# Substitutions in a minibinder against a halobacterial GT2 glycosyltransferase

The target is a GT2-family glycosyltransferase from Halobacteria.

Target sequence: MTDISVIIPTLKPPDEVECLDYLDSDSFSDYEVCLQDEPTVTSARNAGIDRAKADKLVFLDDDSRPRDGYLSLMSEIFETETAVAGRTVHPRDDVFAGNLTSHYDFGDEPRYVTRFWGCNMGVHRDVFDEIGGWDEKIPWGHEELELAERVLTASPIYYDPELVVDHPYADSVSDYLRKTYRQEMEQPYLWDKAGRSGREQWLMTLSDAVDPANYIGFPVRSALLHGAGTLARAAGRAHGIRRRDAVQTDRREPTPATGADR

Starting binder sequence: MLTPEKFAEKMREKLKKEGFKLEKDPDLNDDDSFFYSIHRPNSKHTIVLEFDKDATPEEIEKKFRQAVKFLLELR

Folding the sequences together gives this model.
Amino acid sequence: MTDISVIIPTLKPPDEVECLDYLDSDSFSDYEVCLQDEPTVTSARNAGIDRAKADKLVFLDDDSRPRDGYLSLMSEIFETETAVAGRTVHPRDDVFAGNLTSHYDFGDEPRYVTRFWGCNMGVHRDVFDEIGGWDEKIPWGHEELELAERVLTASPIYYDPELVVDHPYADSVSDYLRKTYRQEMEQPYLWDKAGRSGREQWLMTLSDAVDPANYIGFPVRSALLHGAGTLARAAGRAHGIRRRDAVQTDRREPTPATGADR
Amino acid sequence: MLTPEKFAEKMREKLKKEGFKLEKDPDLNDDDSFFYSIHRPNSKHTIVLEFDKDATPEEIEKKFRQAVKFLLELR
């Protein structure tokens, strides 16, 4: 009987999936791994949920490095919790170490949180049965934010600081800026789901881009990264809003029956 | 018009009067978010709330009310 199903979205062959080396070294053996190569991270994770034999579902990325005892602790937590966030540690001493986000690390004490990340999280099958799977309209970037909001309608999210995964925040400055741009292209979709008008979305995008707090008050070594990140965020959001507007303008054919009944 | 952070502070003061301990988290930060910790005096459970800096008053109130619901259910 399989106690845990680990779902890992990846396009790599199994012998290149770094995470497997760390799972193989763990003494906990009552698990399976679902390596999923569907085209988007959300479609791959959903395919993994469909194939998984266990009810305890763990999501890791192909470059996640879970520390010893990870699966045993996750299994124990699932006895009393149905949504779980781990502690993700940036394993490098570079500009990303502790300077850009605390979303990965909620501190040294167990507590309940409102976010988790696909490189280090768990959700019980019963929760997915209640709320549905990952939103496949989000191919990559902010998909965890969208899922967490839905999970919180059914379950609190338990954070355990001993559930440690080593996972870099970004591989380089250019990687960080590209990822920021790409993830923020999806922000307008989240705003659409929240009922924000296109005018509001433009105002929020412009207001954030010109906010002096995003450019000043940082240590010298990270100040340019914060400013460049703010510009990448603004550019991504603007692209996402324009992409939606272009779809609306390109509607020239006779109107089919609307999707209102879907 | 109140900024989202100033509105969250108003909600914090309201909930404090209802017996919940709320603190702006001193260690958590992000470029586009702010964080609060909320807990009940007779419980060791803490909920960390994250708010986008563009959150509406309705979104902020909903998150606080959801956290209160969970704290009342947790033992």
């Amino acid at each position: 009987m399989t106690d845990i199903s680990v779902i890992i979205p990846t396009l790599k062959p199994p012998d290149e999936v770094e995470c497997l080396d760390y799972l193989d070294s763990d003494s906990f053996s009552d698990y399976e791994v679902c390596l999923q190569d569907e085209p988007t991270v959300t479609s791959a994770r959903n395919a993994g949920i469909d194939r998984a034999k266990a009810d305890k579902l763990v999501f890791l990325d192909d470059d996640s490095r879970p520390r010893d005892g990870y699966l045993s602790l996750m299994s124990e937590i699932f006895e009393t919790e149905t949504a779980v966030a781990g502690r993700t540690v940036h394993p490098r001493d570079d500009v990303f170490a502790g300077n850009l986000t605390s979303h990965y690390d909620f501190g040294d004490e167990p507590r309940y949180v409102t976010r988790f990340w696909g490189c280090n999280m768990g959700v019980h099958r019963d929760v997915f049965d209640e709320i549905g799977g990952w939103d496949e309209k989000i191919p990559w970037g902010h998909e965890e934010l969208e899922l967490a909001e839905r999970v919180l309608t059914a379950s609190p999210i338990y954070y355990d600081p001993e559930l440690v995964v080593d996972h870099p925040y970004a591989d380089s400055v250019s990687d960080y800026l590209r990822k920021t741009y790409r993830q923020e292209m999806e922000q307008p979709y989240l705003w659409d789901k929240a009922g924000r008008s296109g005018r509001e979305q433009w105002l929020m995008t412009l207001s954030d881009a010109v906010d002096p707090a995003n450019y000043i008050g940082f240590p010298v070594r990270s100040a340019l990264l914060h400013g460049a990140g703010t510009l990448a965020r603004a550019a991504g959001r603007a692209h996402g809003i324009r992409r939606r507007d272009a779809v609306q303008t390109d509607r020239r054919e006779p109107t089919p029956a609307t999707g209102a009944d879907r | 018009m109140l900024t989202p952070e100033k509105f969250a502070e108003k909600m914090r003061e309201k909930l404090k009067k209802e017996g919940f301990k709320l603190e702006k988290d001193p260690d958590l930060n992000d470029d586009d978010s702010f964080f609060y910790s909320i807990h009940r005096p007779n419980s060791k459970h803490t909920i960390v709330l994250e708010f986008d800096k563009d959150a509406t008053p309705e979104e902020i109130e909903k998150k606080f009310r959801q956290a209160v619901k969970f704290l009342l259910e947790l033992r």

All structures and effects described here are computed predictions that no measurement has verified.

## D30E, A55G and F70M

In the binder, loop residue D30 hydrogen-bonds to target T101, A55 grazes target R196, and helical F70 rests against target L152, S155 and P156. When D30E, A55G and F70M are introduced, predicted binding is greatly weakened.

The longer E30 trades T101 for the target's S102 and H103, M70 loses S155, and G55 still grazes R196. Either lost contact, or glycine's flexibility, could be responsible. The starting design remains the parent sequence, on which the next mutant is built.

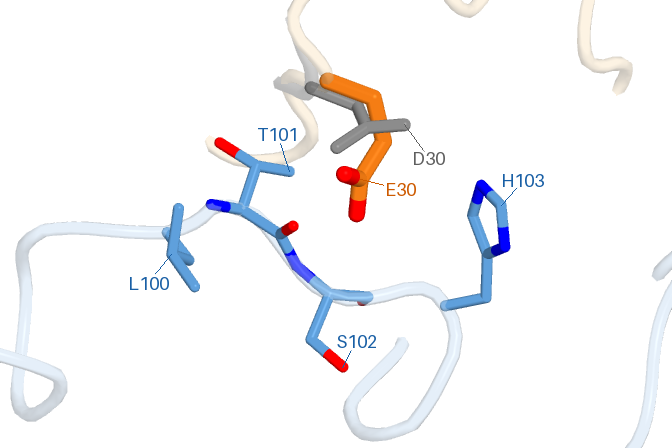
D30E near target L100, T101, S102 and H103, with the old side chain gray, the new one orange and target residues blue. Dashes in these pictures mark polar contacts in a single prediction; the description keeps to bonds found in a majority of the models.

## H45Y and E50K

Binder H45 leans on target Y112. E50, in the binder's third strand, forms a salt bridge with target R115 and a hydrogen bond with H103. For H45Y with E50K, predicted binding is far lower.

The mutant cannot be placed reliably on the target. Lysine facing R115 would turn attraction into repulsion, although Y45 may contribute too. Both substitutions are dropped.

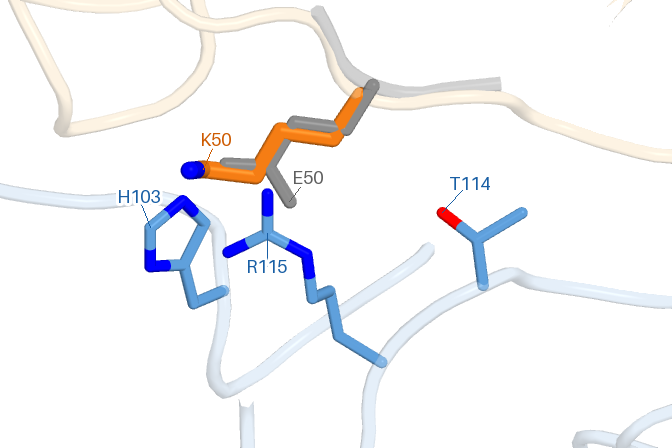
E50K, laid onto the parent's pose, near target H103, T114 and R115.

## E50R and Q66D

This mutant changes the binder's E50, partner of target R115, and its helical Q66, which touches target L152 and hydrogen-bonds to its backbone. With E50R and Q66D in place, modelled binding falls sharply.

Again the model finds no trustworthy arrangement. Arginine probably repels R115, and aspartate lacks the amide with which glutamine can donate a hydrogen bond. The parent sequence stands.

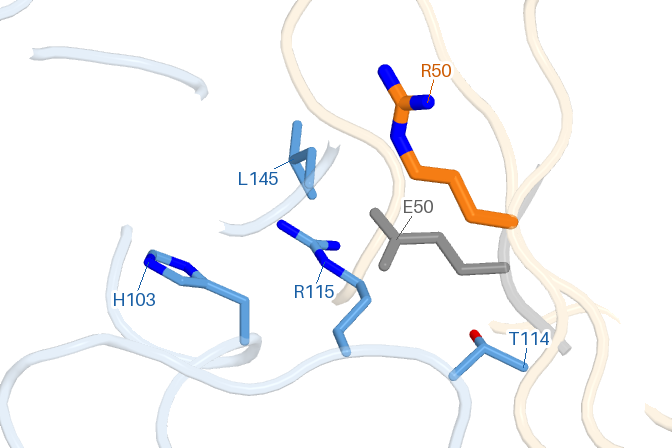
E50R near target H103, T114, R115 and L145.

## L28P, L49H and E50Y

Binder L28 lies against target S102 and F106, L49 brushes T114, and E50 pairs with R115. The mutant carrying L28P, L49H and E50Y is predicted to bind far more loosely than the parent sequence.

Its position on the target is uncertain, so contacts offer no explanation. Proline could distort the loop, or the new rings could disturb the strand. None is kept.

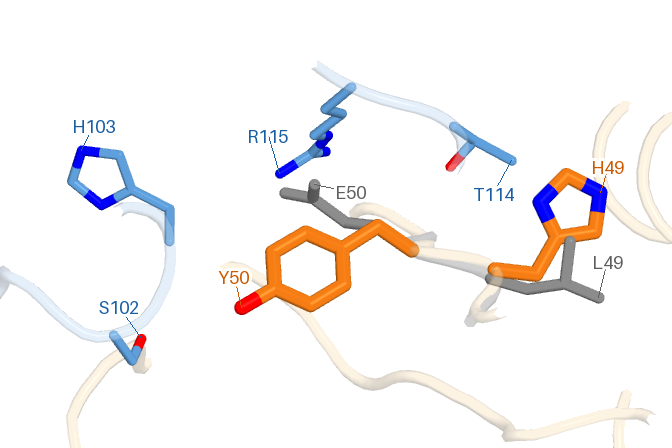
E50Y and L49H near target S102, H103, T114 and R115.

## E50Q

E50Q alone removes the charge from the binder side chain that contacts target H103 and R115, while preserving its size. Adding it should make binding tighter, according to the model.

Q50 still lies against R115, without the salt bridge or the H103 contacts. Elsewhere, binder K63 gains a salt bridge with target E149, and binder D32 leaves the like-charged target E184. The salt bridge at 50 is therefore dispensable, and a neutral amide may let the binder settle more favorably. E50Q joins the parent sequence.

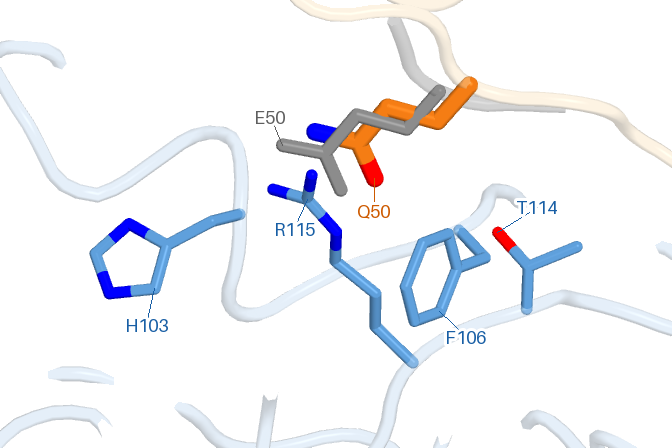
E50Q near target H103, F106, T114 and R115.

## H45W, D54F and F70H

Binder H45 touches target Y112, D54 touches M204 and makes a backbone hydrogen bond to R196, and F70 meets L152, S155 and P156. When H45W, D54F and F70H are introduced into the parent sequence, predicted binding improves.

W45 spreads across target P110, R111, Y112 and Y158. F54 keeps the backbone bond and covers target M204, S207 and D208, while H70 adds a hydrogen bond to the backbone of target L152. The larger rings plausibly bury more surface, and removing an acid near D208 may help, but the contributions cannot be separated. All three are carried forward.

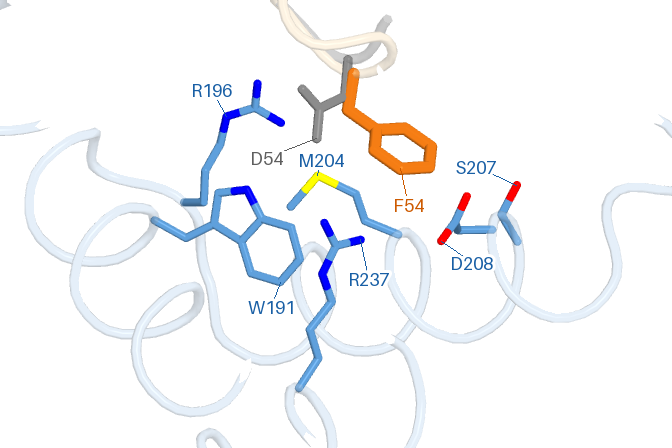
D54F near target W191, R196, M204, S207, D208 and R237.

## W45L, F54Y and A55Q

Binder W45 covers the target patch around Y112, F54 covers M204, S207 and D208, and A55 skims R196. For W45L, F54Y and A55Q together, computed binding is much lower.

L45 reaches only Y112, Y54 loses S207, and Q55 gains nothing. Leucine is probably too small to replace tryptophan's broad face, though the change at 54 may also cost. The mutant is discarded.

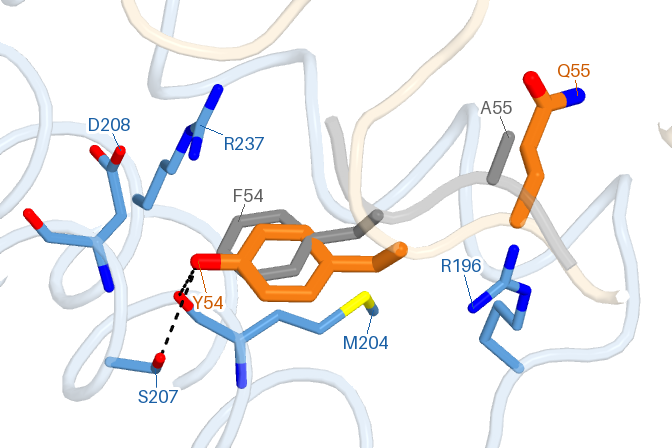
F54Y and A55Q near target R196, M204, S207, D208 and R237.

## L49F, F54G and L74N

Binder L49 lightly touches target T114, F54 sits against M204 and its neighbors, and L74 meets Y112. With L49F, F54G and L74N in place, predicted binding drops steeply.

No dependable complex emerges. Glycine removes the ring at 54 and asparagine makes 74 polar, so lost hydrophobic contact is a reasonable guess. The parent sequence is unchanged.

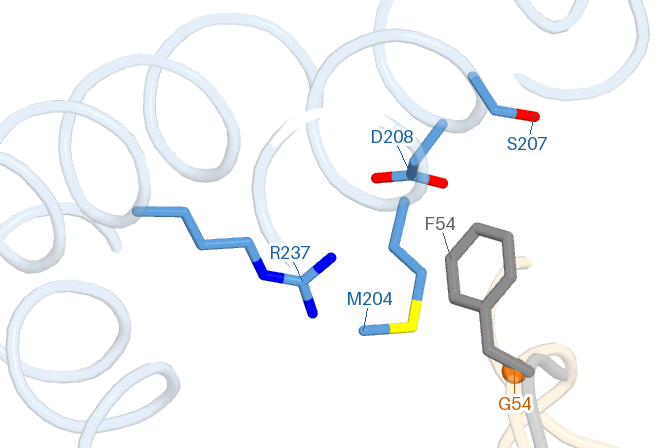
F54G, laid onto the parent's pose, near target M204, S207, D208 and R237.

## F54Y, E59D and Q66A

Besides F54 on target M204, S207 and D208, this mutant alters two binder helix residues: E59, salt-bridged to target R196, and Q66, hydrogen-bonded to L152. The combination of F54Y, E59D and Q66A is expected to bind much more weakly than its parent.

Y54 hydrogen-bonds to the backbone of M204 but loses S207 and D208. D59 keeps the salt bridge, while A66 has no lasting contact and binder H70 loses its bond to L152. Both tyrosine mutants cover less of this patch, which hints that the hydroxyl fits poorly, though neither isolates it. Nothing is retained.

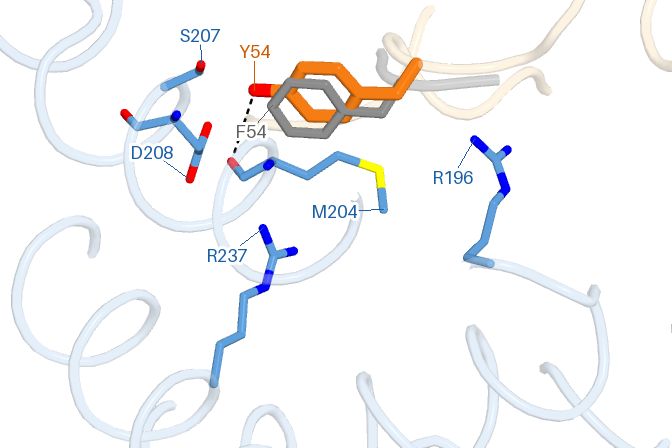
F54Y near target R196, M204, S207, D208 and R237.

## D25E, V48Y and Q50L

Binder D25 forms a salt bridge with target R111. V48 pairs its backbone with target Y112 and T114 and touches F106, R111 and V113, while Q50 hydrogen-bonds to T114 and R115. Adding D25E, V48Y and Q50L should make predicted binding far weaker.

E25 loses its partner. Y48 preserves the strand pairing and hydrogen-bonds to R111 but leaves F106 and V113, and L50 touches R115 without hydrogen bonds. Neutrality alone may not suffice at 50, although the other losses could explain the result. The parent sequence stays.

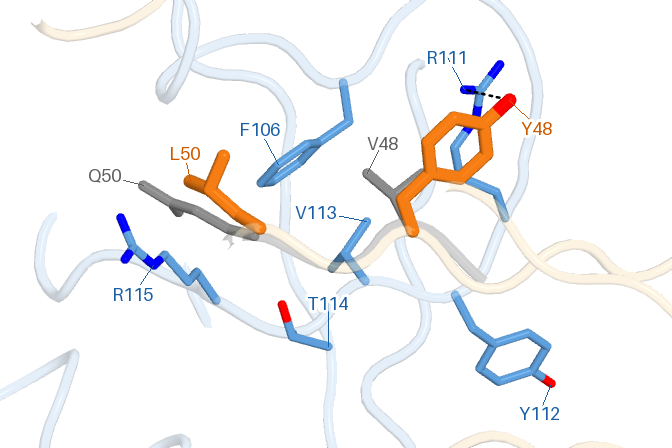
V48Y and Q50L near target F106, R111, Y112, V113, T114 and R115.

## L74K

L74, near the binder's C terminus, rests against target Y112. When L74K is introduced into the parent sequence, modelled binding is weakened.

K74 keeps that contact, hydrogen-bonds to Y112 and forms a salt bridge with target E81, while binder V48 loses a backbone hydrogen bond to target T114. Exposed salt bridges often earn little because water competes for both charges, and this one may not offset the disturbed strand. L74 stays.

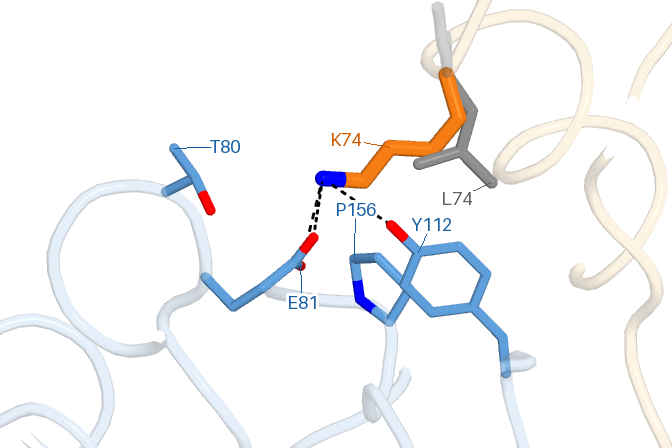
L74K near target T80, E81, Y112 and P156.

## N29Y and I47T

Binder loop residue N29 makes a backbone hydrogen bond to target S102, and strand residue I47 touches target Y112. For N29Y with I47T, predicted binding is higher.

Y29 keeps the backbone link and lays its ring against target L100, F218 and H226. T47 still touches Y112, and binder D30 regains its hydrogen bond to target T101, although binder V48 loses some contacts. The new hydrophobic and aromatic contact is the likeliest reason, but it is not tested separately. Both substitutions enter the parent sequence.

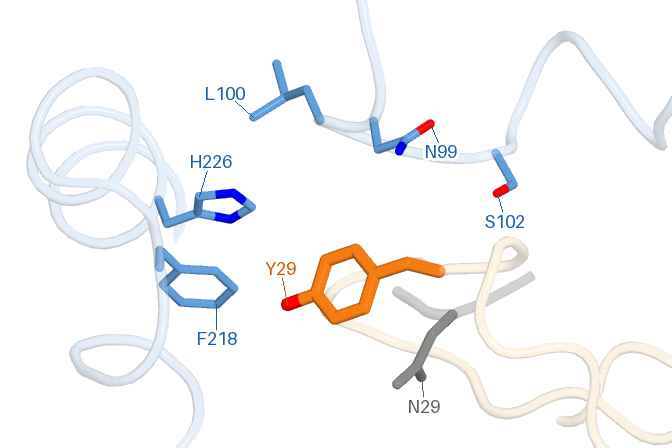
N29Y near target N99, L100, S102, F218 and H226.

## D27T and K53R

Binder D27 only skirts target S102, while K53 now forms salt bridges with target D208 and D211. With D27T and K53R in place, computed binding falls.

T27 remains peripheral. R53 keeps the salt bridges and hydrogen-bonds to target N214, but approaches the positive target R233. Binder Y29 and D30 also lose hydrogen bonds. Charge repulsion or a shifted loop could account for the decline, and neither substitution is kept.

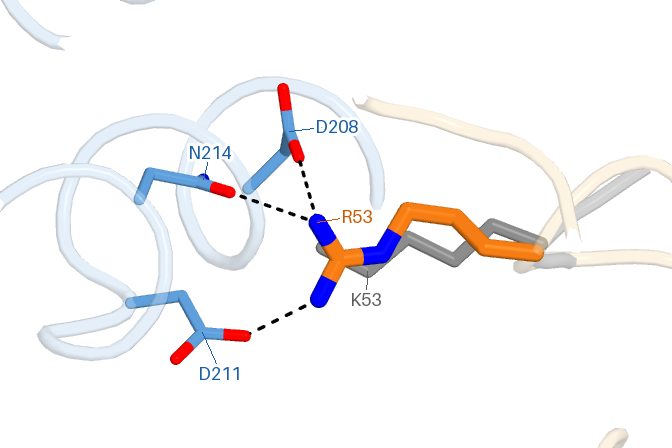
K53R near target D208, D211 and N214.

## L49M and L74K

Binder L49 has only marginal contact with target T114, and L74 lies against target Y112. The mutant with L49M and L74K is predicted to bind about as well as the parent sequence.

M49 meets T114 more fully, K74 again reaches target E81, and binder V48 recovers its backbone pairing with T114. Methionine may offset a cost of lysine, but the parent has changed since L74K was tried alone. Neither is adopted.

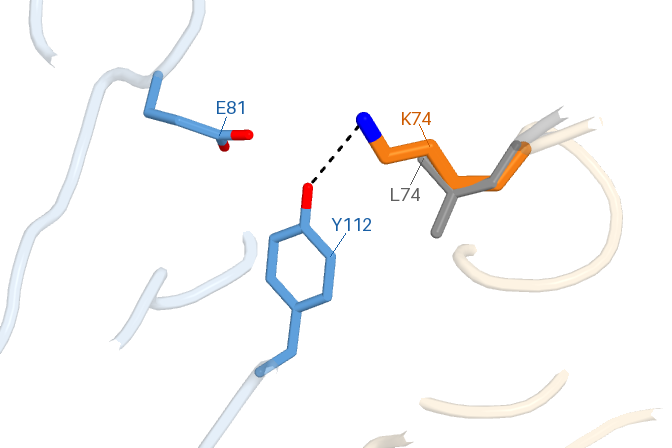
L74K near target E81 and Y112.

## S33Y, T46V and Q66I

Binder S33 grazes target R115, T46 pairs its backbone with Y112, and Q66 now only brushes L152 and T153. Adding S33Y, T46V and Q66I should make essentially no difference to predicted binding.

Y33 and I66 stay at the fringe, and V46 keeps the backbone pairing. Added hydrophobicity probably achieves little where side chains hardly reach the target. The parent sequence is retained.

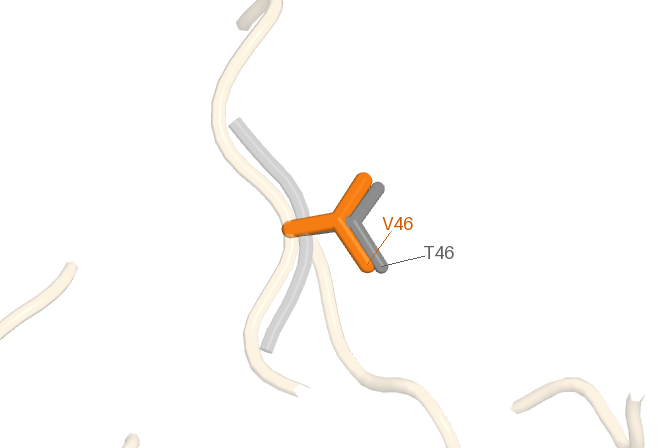
T46V, with no target residue close enough to be drawn.

## L28T and V48I

Binder L28 touches target S102, while V48 touches R111 and pairs with the backbone of Y112. When L28T and V48I are introduced, predicted binding is weakened.

I48 adds contact with target F106, but T28 has no stable partner, and binder Y29 and D30 lose hydrogen bonds to target S102 and T101. Leucine may help seat this loop. Both substitutions are set aside.

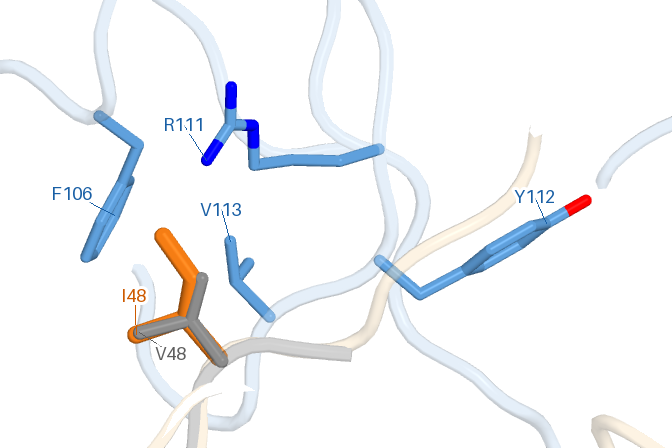
V48I near target F106, R111, Y112 and V113.

## L28K, H70F and L74Q

Binder L28 contacts target S102, H70 contacts Y112 and P156, and L74 contacts Y112. For L28K, H70F and L74Q together, modelled binding is lower.

F70 returns to target L152, S155 and P156, and Q74 hydrogen-bonds to Y112. K28 makes only glancing contact, the same loop hydrogen bonds disappear as with T28, and binder Y29 leaves target F218. This again suggests a supporting role for L28, without isolating it. The parent sequence stands.

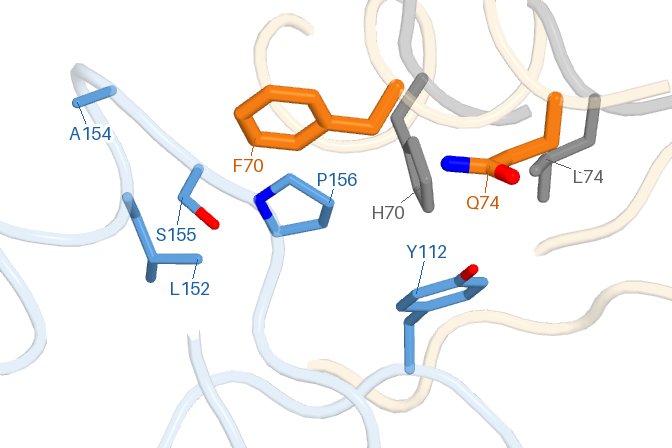
H70F and L74Q near target Y112, L152, A154, S155 and P156.

## T46A and T47S

Binder T46 meets target Y112 through its backbone, and T47 rests against the same residue. With T46A and T47S in place, predicted binding stays level.

A46 preserves the backbone bond and S47 nearly loses contact, while binder L49 and Q66 move against target T114 and L152. These threonine side chains appear to matter little. The substitutions are not carried forward.

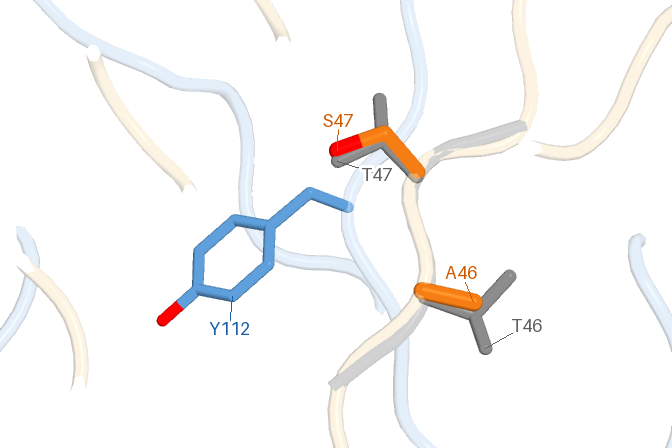
T46A and T47S near target Y112.

## What this target wants from a binder

The best design carries N29Y, H45W, I47T, E50Q, D54F and F70H. It is predicted to bind far better than the starting design, with a confidently modelled interface.

Final binder sequence: MLTPEKFAEKMREKLKKEGFKLEKDPDLYDDDSFFYSIHRPNSKWTTVLQFDKFATPEEIEKKFRQAVKHLLELR

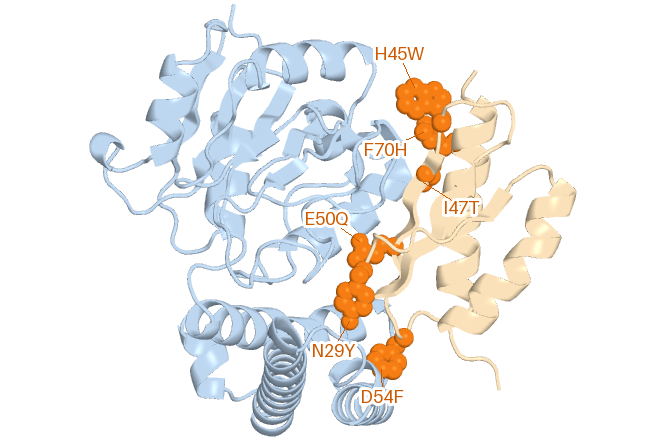
The final complex, with the target pale blue, the binder pale orange and side chains that differ from the start shown as orange spheres.

The predictions favor a binder strand whose backbone, at 46 and 48, pairs with target Y112. Small side chains are tolerated at 46 and 47, and valine suits 48. At 50, beside target R115, neutral, polar glutamine is preferred, and it is the only gain traced to a single substitution.

Around this strand, the model favors aromatic side chains: Y29 against target L100, F218 and H226, W45 against P110, Y112 and Y158, and F54 against M204, S207 and D208. Binder H70 and L74 add contact with target Y112, and L28 appears to steady the loop bound to target T101 and S102. Charge is paired at binder K53, with target D208 and D211, and at binder K63, with target E149.

The predictions argue against positive or bulky residues at 50, smaller side chains at 45 or 54, tyrosine at 54 and polar replacements for L28, though all were tested alongside other changes. An extra salt bridge or hydrogen bond is not enough to raise predicted affinity, particularly when existing backbone bonds are lost with it.